# Mutating an antibody Fv against a Clostridioides phage-type transcriptional regulator

The target was a phage-type transcriptional regulator from Clostridioides.

Target sequence: MFKNNLKYYRKCKGMTQIQLARKAGITNDYISQIERGIKNPGLLMAKKISSILEQNIEEVFFIQS

Starting Fv, numbered sequentially along each chain: VH: QVQLVQSGAEVKKPGASVKVSCKASGYTFTKYFIHWVRQAPGQGLEWMGYIYPGNGLTKYNEKFKGKATMTSDTSASTAYMELSSLRSDDTAVYYCARNLRPSFSLAYWGQGTTVTVSS VL: DIVMTQSPSTLSASVGDRVTITCKASQSVGKELAWYQQKPGKAPKLLISDASTLQSGVPSRFSGSGSGTEFTLTISSLQPDDFATYFCQQYFIEPYTFGQGTKLEIK

Here is the predicted structure of the unmutated complex.
């Protein structure tokens, strides 16, 4: 399981999972799986999501718990 | 050390307003949410909402929309909650609290501010 | 709103007892559940985050378990310092509702 700050930074933007999924061009279910640490996005998708959230990729996906 | 220090107790008459402050220290104020939680005498805890000081985003429990207004002053590292049109049933202890990250569990709490509304 | 129901409302136990408090959610909250301890006149203290993660400085006799709709807080060997009221809280979806509380009385 991968720990990340995706839900955190999504909430900082006031976005729903559906809204973020639409902007990223992926399913709502995939966003949910990333937030729960079940799946880890590839580098290009991680960069896209981080750009949408206006955060550095390291802040969103590469954290120490 | 993460610390949240709230303003002192307030006694108000019905119809007045009160503004409770919550001064944060020991962390980057703009990087965490500040939540407000109320506890009426002898009652449980009620989540009122949160503010993200980094951009001013707020989310309110519908029960407190129109009653509570949450703001922040990033230069003072201070969050505020204003209660308007006070009634006797607004008598409670009001807490500010900071979440963890990435969890929204509330790890750090202010000492509470007692607001008493009496005729 | 997700209703969080705790049981029992009041619990009396002796020092050394194993104590279990249950929290039931009206719909699934995954593992996004916290447990707090509150003593009279004081702010709540976070014990457990994410259903089972023990917070720093919290004695190891406290443990949490569960997911979905049913959660438990367990104190393996009750100490005098554990006299308090305990609250669960879900943070799956706003409003982040609390349970009504369980008052633990030590006899």
């Amino acid at each position: 399981m991968f720990k990340n700050n995706l839900k955190y930074y999504r909430k900082c933007k006031g976005m729903t999972q559906i809204q973020l999924a639409r902007k990223a061009g992926i399913t709502n279910d995939y966003i949910s799986q990333i937030e729960r640490g079940i799946k880890n996005p590839g580098l290009l998708m991680a960069k896209k999501i981080s750009s949408i959230l206006e955060q550095n990729i390291e802040e969103v996906f590469f954290i120490q718990s | 050390q993460v610390q949240l220090v709230q303003s002192g107790a307030e006694v108000k008459k019905p119809g007045a307003s009160v503004k409770v402050s919550c001064k944060a220290s020991g962390y980057t104020f703009t990087k965490y949410f500040i939540h407000w939680v109320r506890q009426a005498p002898g009652q449980g805890l009620e989540w009122m909402g949160y503010i993200y000081p980094g951009n001013g985003l707020t989310k309110y429990n519908e029960k407190f929309k129109g009653k509570a207004t949450m703001t922040s002053d990033t230069s003072a590292s201070t969050a505020y909650m204003e209660l308007s049109s006070l009634r006797s049933d607004d008598t409670a202890v009001y807490y500010c609290a900071r979440n963890l990250r990435p969890s929204f569990s509330l790890a750090y709490w202010g000492q509470g501010t007692t607001v008493t509304v009496s005729s | 709103d997700i209703v969080m129901t705790q049981s029992p409302s009041t619990l009396s136990a002796s020092v050394g007892d194993r104590v279990t408090i249950t929290c039931k959610a009206s719909q699934s909250v995954g593992k996004e559940l916290a447990w707090y301890q509150q003593k009279p006149g004081k702010a709540p203290k976070l014990l457990i985050s994410d259903a089972s993660t023990l917070q720093s400085g919290v004695p190891s006799r406290f443990s949490g378990s569960g997911s979905g709709t049913e959660f438990t807080l367990t104190i393996s060997s009750l100490q005098p310092d554990d006299f308090a009221t305990y609250f669960c809280q879900q943070y799956f979806i706003e409003p982040y509702t609390f349970g009504q509380g369980t008052k633990l009385e030590i006899k």

All structures and binding outcomes here were predicted by computer, and none was measured.

## Round 1: VL E94→Y

With VL E94→Y in CDR-L3, the design was predicted to bind worse than the starting Fv, which remained the baseline. The glutamate had formed a salt bridge with target K11, whereas the tyrosine only grazed that lysine. Losing the charge pair was the likely cost.

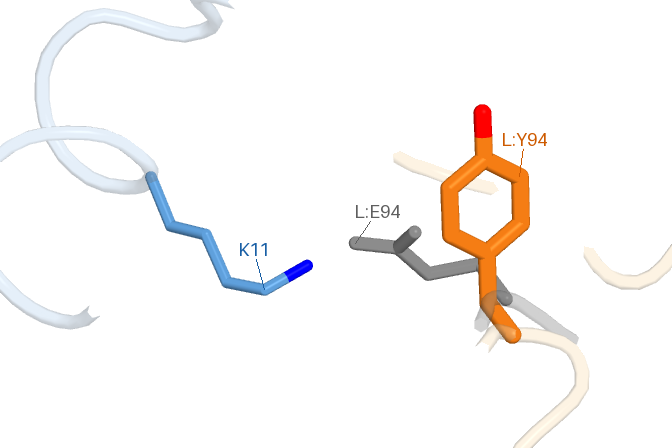
VL E94→Y beside target K11, with the old side chain in gray, the new one in orange and the target in blue. Only one of the repeated predictions is pictured each time, with dashes for its possible hydrogen bonds; the discussion ignores those that don't recur across predictions.

## Round 2: VL E94→D

VL E94→D ranked about level with the baseline and was not kept. Aspartate preserved the salt bridge to target K11, suggesting that charge mattered more here than side-chain length. Elsewhere, VH P102 gained contact with target Y8, and VH R101 lost contact with target N5.

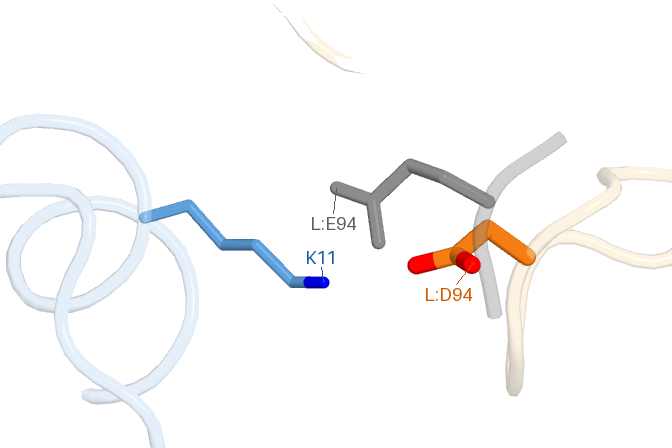
VL E94→D beside target K11.

## Round 3: VH Y50→T

Predicted affinity was essentially unchanged by VH Y50→T in CDR-H2, so the baseline stood. The tyrosine had only brushed target K11, and threonine made no lasting contact, so the ring probably contributed little. VH R101 also lost its contact with target N5 and its hydrogen bond to target Y9, at no evident cost.

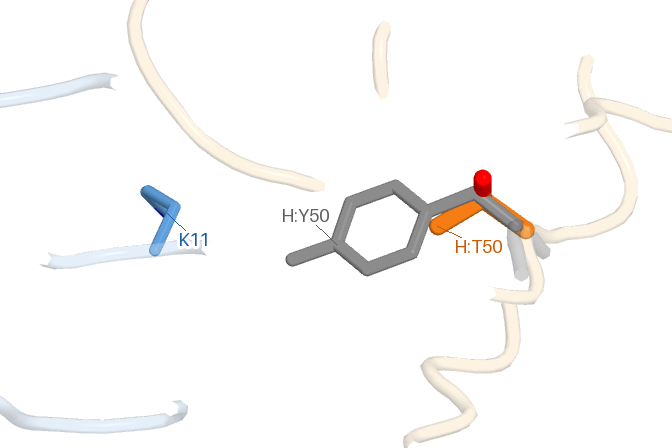
VH Y50→T, shown with target K11.

## Round 4: VH L57→V

VH L57→V in CDR-H2 came out ahead in the prediction and entered the baseline. Leucine had rested against target C12 and G14, while valine touched only G14. VH P102 gained contact with target Y8 as VH R101 lost contact with target N5. A compact, branched side chain may have fitted better against the glycine's loop backbone, though the contacts alone did not explain the gain.

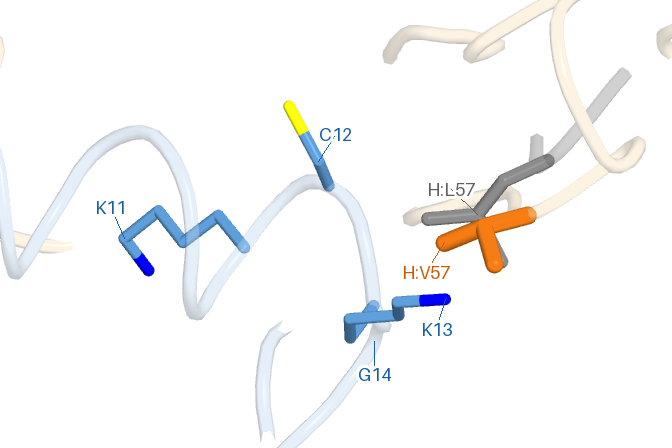
VH L57→V near target K11, C12, K13 and G14.

## Round 5: VH N99→D

With VH N99→D in CDR-H3, predicted affinity increased, and the mutation was carried forward alongside VH V57. Asparagine had hardly reached target Y8, but aspartate lay against this helix residue and hydrogen-bonded to it. A carboxylate is a good acceptor for a tyrosine hydroxyl, so the gain plausibly came from a firmer polar contact without added bulk.

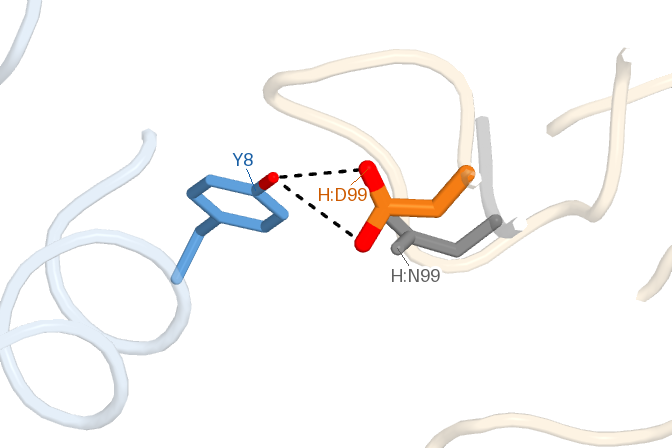
VH N99→D next to target Y8.

## Round 6: VH V57→L

The reversion VH V57→L scored below the baseline, and valine stayed. Both residues contacted target G14. With leucine, however, the baseline's hydrogen bond from VH R101 to target Q55 was lost, as was the contact between VH P102 and target Y9, while the VL Y91 backbone gained a hydrogen bond to target K7. The longer side chain may have subtly changed how the Fv sat.

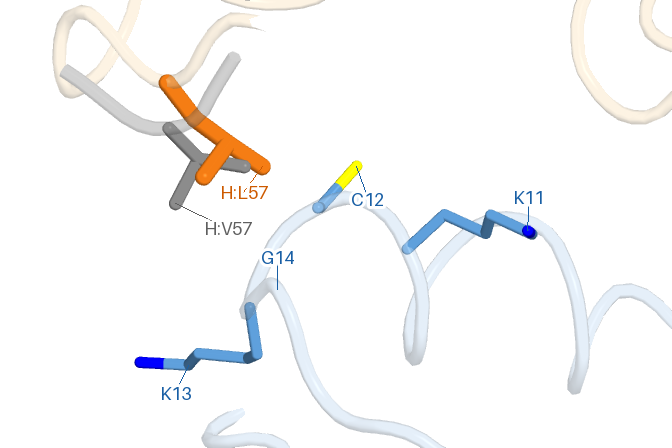
VH V57→L near target K11, C12, K13 and G14.

## Round 7: VH Y52→W, VH P102→Y and VL E94→M

Together, VH Y52→W, VH P102→Y and VL E94→M ranked far lower than the baseline and were dropped. Previously, VH Y52 in CDR-H2 had touched target C12, VH P102 in CDR-H3 had nestled against target N5, Y8 and Y9, and VL E94 had paired with target K11.

The variant could not be placed reliably on the target, so its contacts were unknown. Larger rings and the missing charge were both plausible causes, but no single mutation could be blamed.

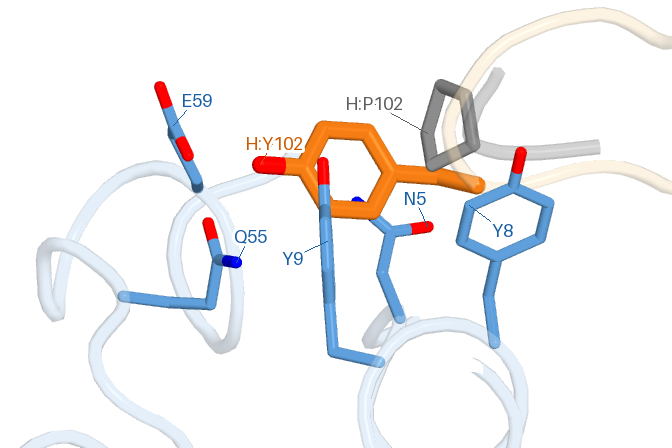
VH P102→Y with target N5, Y8, Y9, Q55 and E59, the variant superimposed on the earlier design's pose.

## Round 8: VH F33→Y, VL F92→E and VL E94→Y

The combination of VH F33→Y, VL F92→E and VL E94→Y was predicted to bind far worse, leaving the baseline unchanged. In CDR-H1, VH F33 had lain across target Y8, K11 and C12. Tyrosine added hydrogen bonds to target Y8 and C12 but lost K11. In CDR-L3, VL E92 only skimmed target K7 and K11, without the former backbone hydrogen bond to K7, and VL Y94 offered no stable contact in place of the salt bridge.

The Fv shifted, separating VH V57 from target G14, VH R101 from target Q55 and VH P102 from target Y8. The new hydrogen bonds apparently did not offset these losses, although each mutation's share was unresolved.

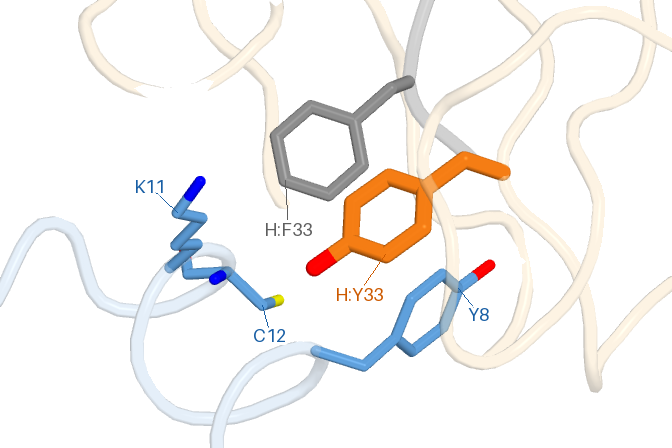
VH F33→Y with target Y8, K11 and C12.

## Round 9: VH F33→Y, VH D99→Y and VL F92→L

A variant carrying VH F33→Y, VH D99→Y and VL F92→L came out far behind in the prediction and was discarded. Both original VH residues had contacted target Y8, and the VL F92 backbone had bonded to target K7. No dependable arrangement of the new complex emerged, so crowding around target Y8 remained only a possible explanation.

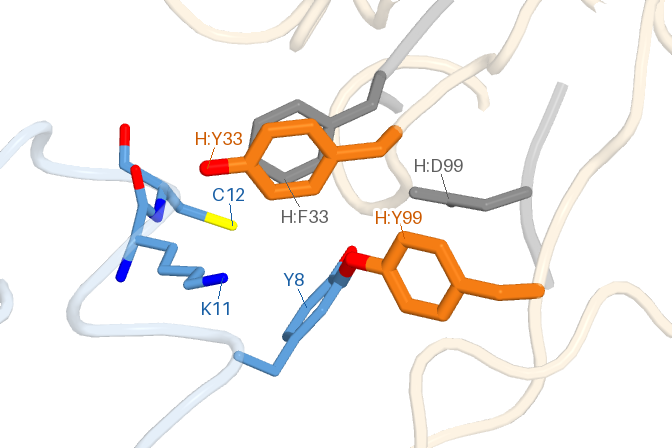
VH F33→Y and VH D99→Y with target Y8, K11 and C12.

## Round 10: VH D99→F

VH D99→F sharply decreased predicted affinity, and the baseline kept its aspartate. Phenylalanine still touched target Y8, but its ring could not supply the hydrogen bond. VH R101 lost target Q55, and VH P102 lost target N5 and Y8, suggesting that the bulk disturbed CDR-H3. New backbone hydrogen bonds from VH K31 to target Y8 and from VL Y91 to target K7 did not compensate.

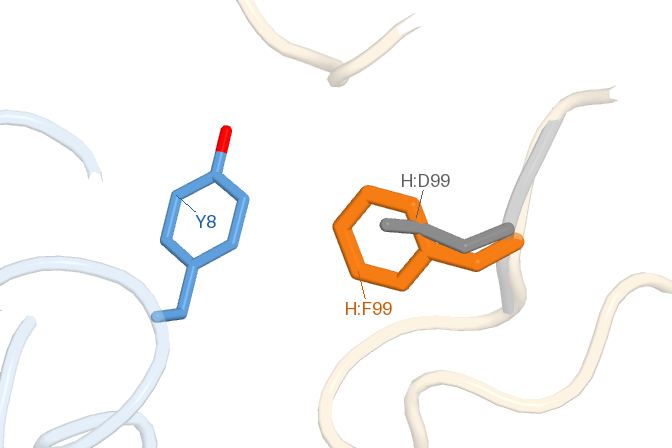
VH D99→F beside target Y8, with the earlier binder superimposed on the new pose.

## Round 11: VH S105→A, VL F92→H and VL I93→E

VH S105→A, VL F92→H and VL I93→E jointly scored above the baseline, and all three were adopted. The contacts did not reveal why. Histidine kept the backbone hydrogen bond to target K7, while VH position 105 in CDR-H3 and VL position 93 in CDR-L3 had no persistent target contact before or after. The added negative charge might have suited this lysine-rich surface, but none of the mutations was tested alone.

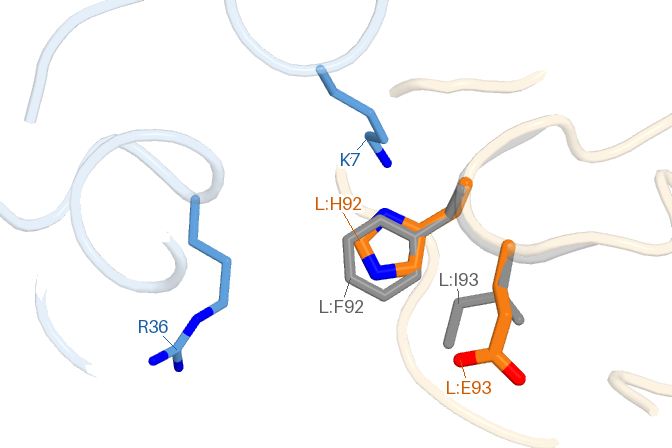
VL F92→H and VL I93→E with target K7 and R36.

## Round 12: VH P102→K

With VH P102→K, the design ranked lower than the baseline, so proline was retained. Its ring had fitted against target N5, Y8 and Y9, whereas lysine reached only N5. VH R101 also lost its hydrogen bond to target Q55. Proline probably provided both a compact nonpolar surface for the tyrosines and rigidity for the loop.

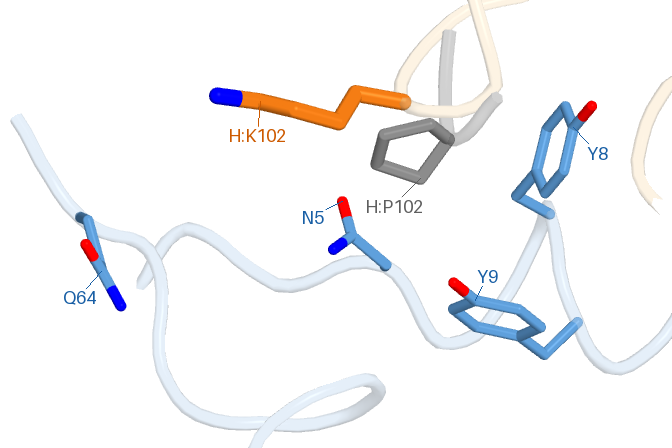
VH P102→K with target N5, Y8, Y9 and Q64.

## Round 13: VH A107→L

VH A107→L in CDR-H3 made no appreciable difference to predicted binding and was not carried forward. Neither alanine nor leucine engaged the target consistently, so the extra nonpolar surface presumably had no partner across the interface.

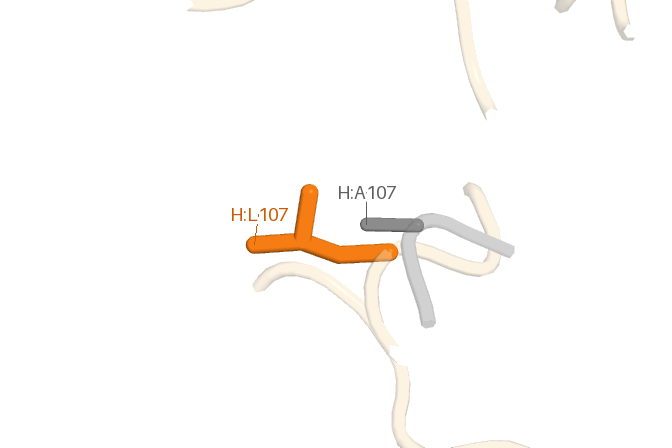
VH A107→L, with no target residue near enough to be drawn.

## Round 14: VH D99→Y

On its own, VH D99→Y scored far below the baseline and was rejected. Like aspartate, tyrosine touched target Y8 and hydrogen-bonded to it, yet VH R101 lost target Q55 and VH P102 lost target Y8 and Y9. The VH K31 and VL Y91 backbone bonds of round 10 reappeared, and VL H92 met target R36.

A hydrogen bond alone was evidently insufficient. Taken with the asparagine and phenylalanine results, this suggested that the position favored both small size and negative charge.

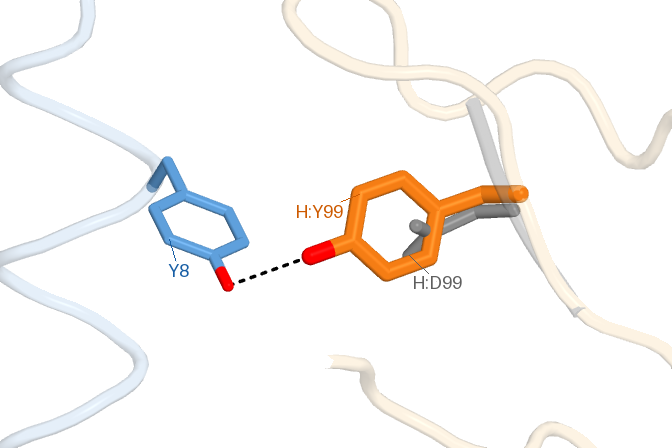
VH D99→Y beside target Y8, with the earlier binder superimposed on the new pose.

## Round 15: VH R101→D

After the charge reversal VH R101→D in CDR-H3, predicted affinity decreased steeply, and the baseline was retained. Both residues lay against target Y8, but aspartate hydrogen-bonded to target Y9 instead of Q55. It probably lacked arginine's reach, and it may also have been repelled by nearby target E59.

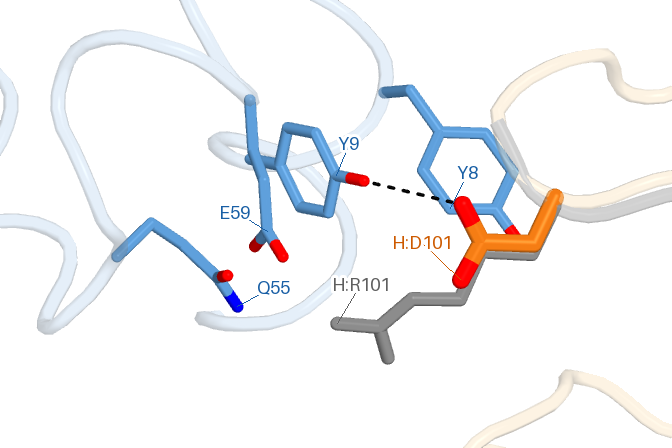
VH R101→D with target Y8, Y9, Q55 and E59.

## The final design and what the target favored

The best design came from round 11 and was predicted to bind far better than the start, with a confidently modelled interface. It carried VH L57→V, N99→D and S105→A, together with VL F92→H and I93→E.

Final sequences: VH: QVQLVQSGAEVKKPGASVKVSCKASGYTFTKYFIHWVRQAPGQGLEWMGYIYPGNGVTKYNEKFKGKATMTSDTSASTAYMELSSLRSDDTAVYYCARDLRPSFALAYWGQGTTVTVSS VL: DIVMTQSPSTLSASVGDRVTITCKASQSVGKELAWYQQKPGKAPKLLISDASTLQSGVPSRFSGSGSGTEFTLTISSLQPDDFATYFCQQYHEEPYTFGQGTKLEIK

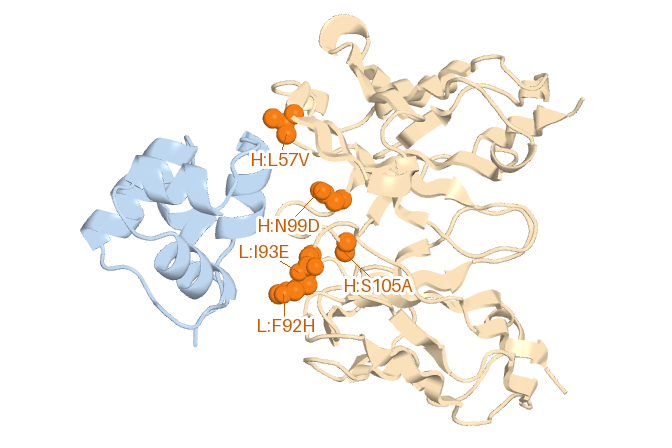
The final complex, with the target in pale blue, the binder in pale orange and side chains that differ from the start as orange spheres.

The predictions favored a CDR-H3 fitted closely around target Y8: a small acid at VH 99, a long basic side chain at VH 101 reaching target Q55, and proline at VH 102 against target N5, Y8 and Y9. The aromatic VH F33, Y52 and F104 covered the helix face formed by target Y8, K11 and C12, and VH N55 bonded to the backbone of target C12, although none of these four was varied alone. Against target G14, valine was preferred to leucine at VH 57.

The light chain met the target's lysines with acids. VL E32 paired with target K7, which also bonded to the VL H92 backbone, and either glutamate or aspartate at VL 94 served target K11. The predictions argued against aromatic rings at VH 99, aspartate at VH 101, lysine at VH 102 and giving up the acid at VL 94.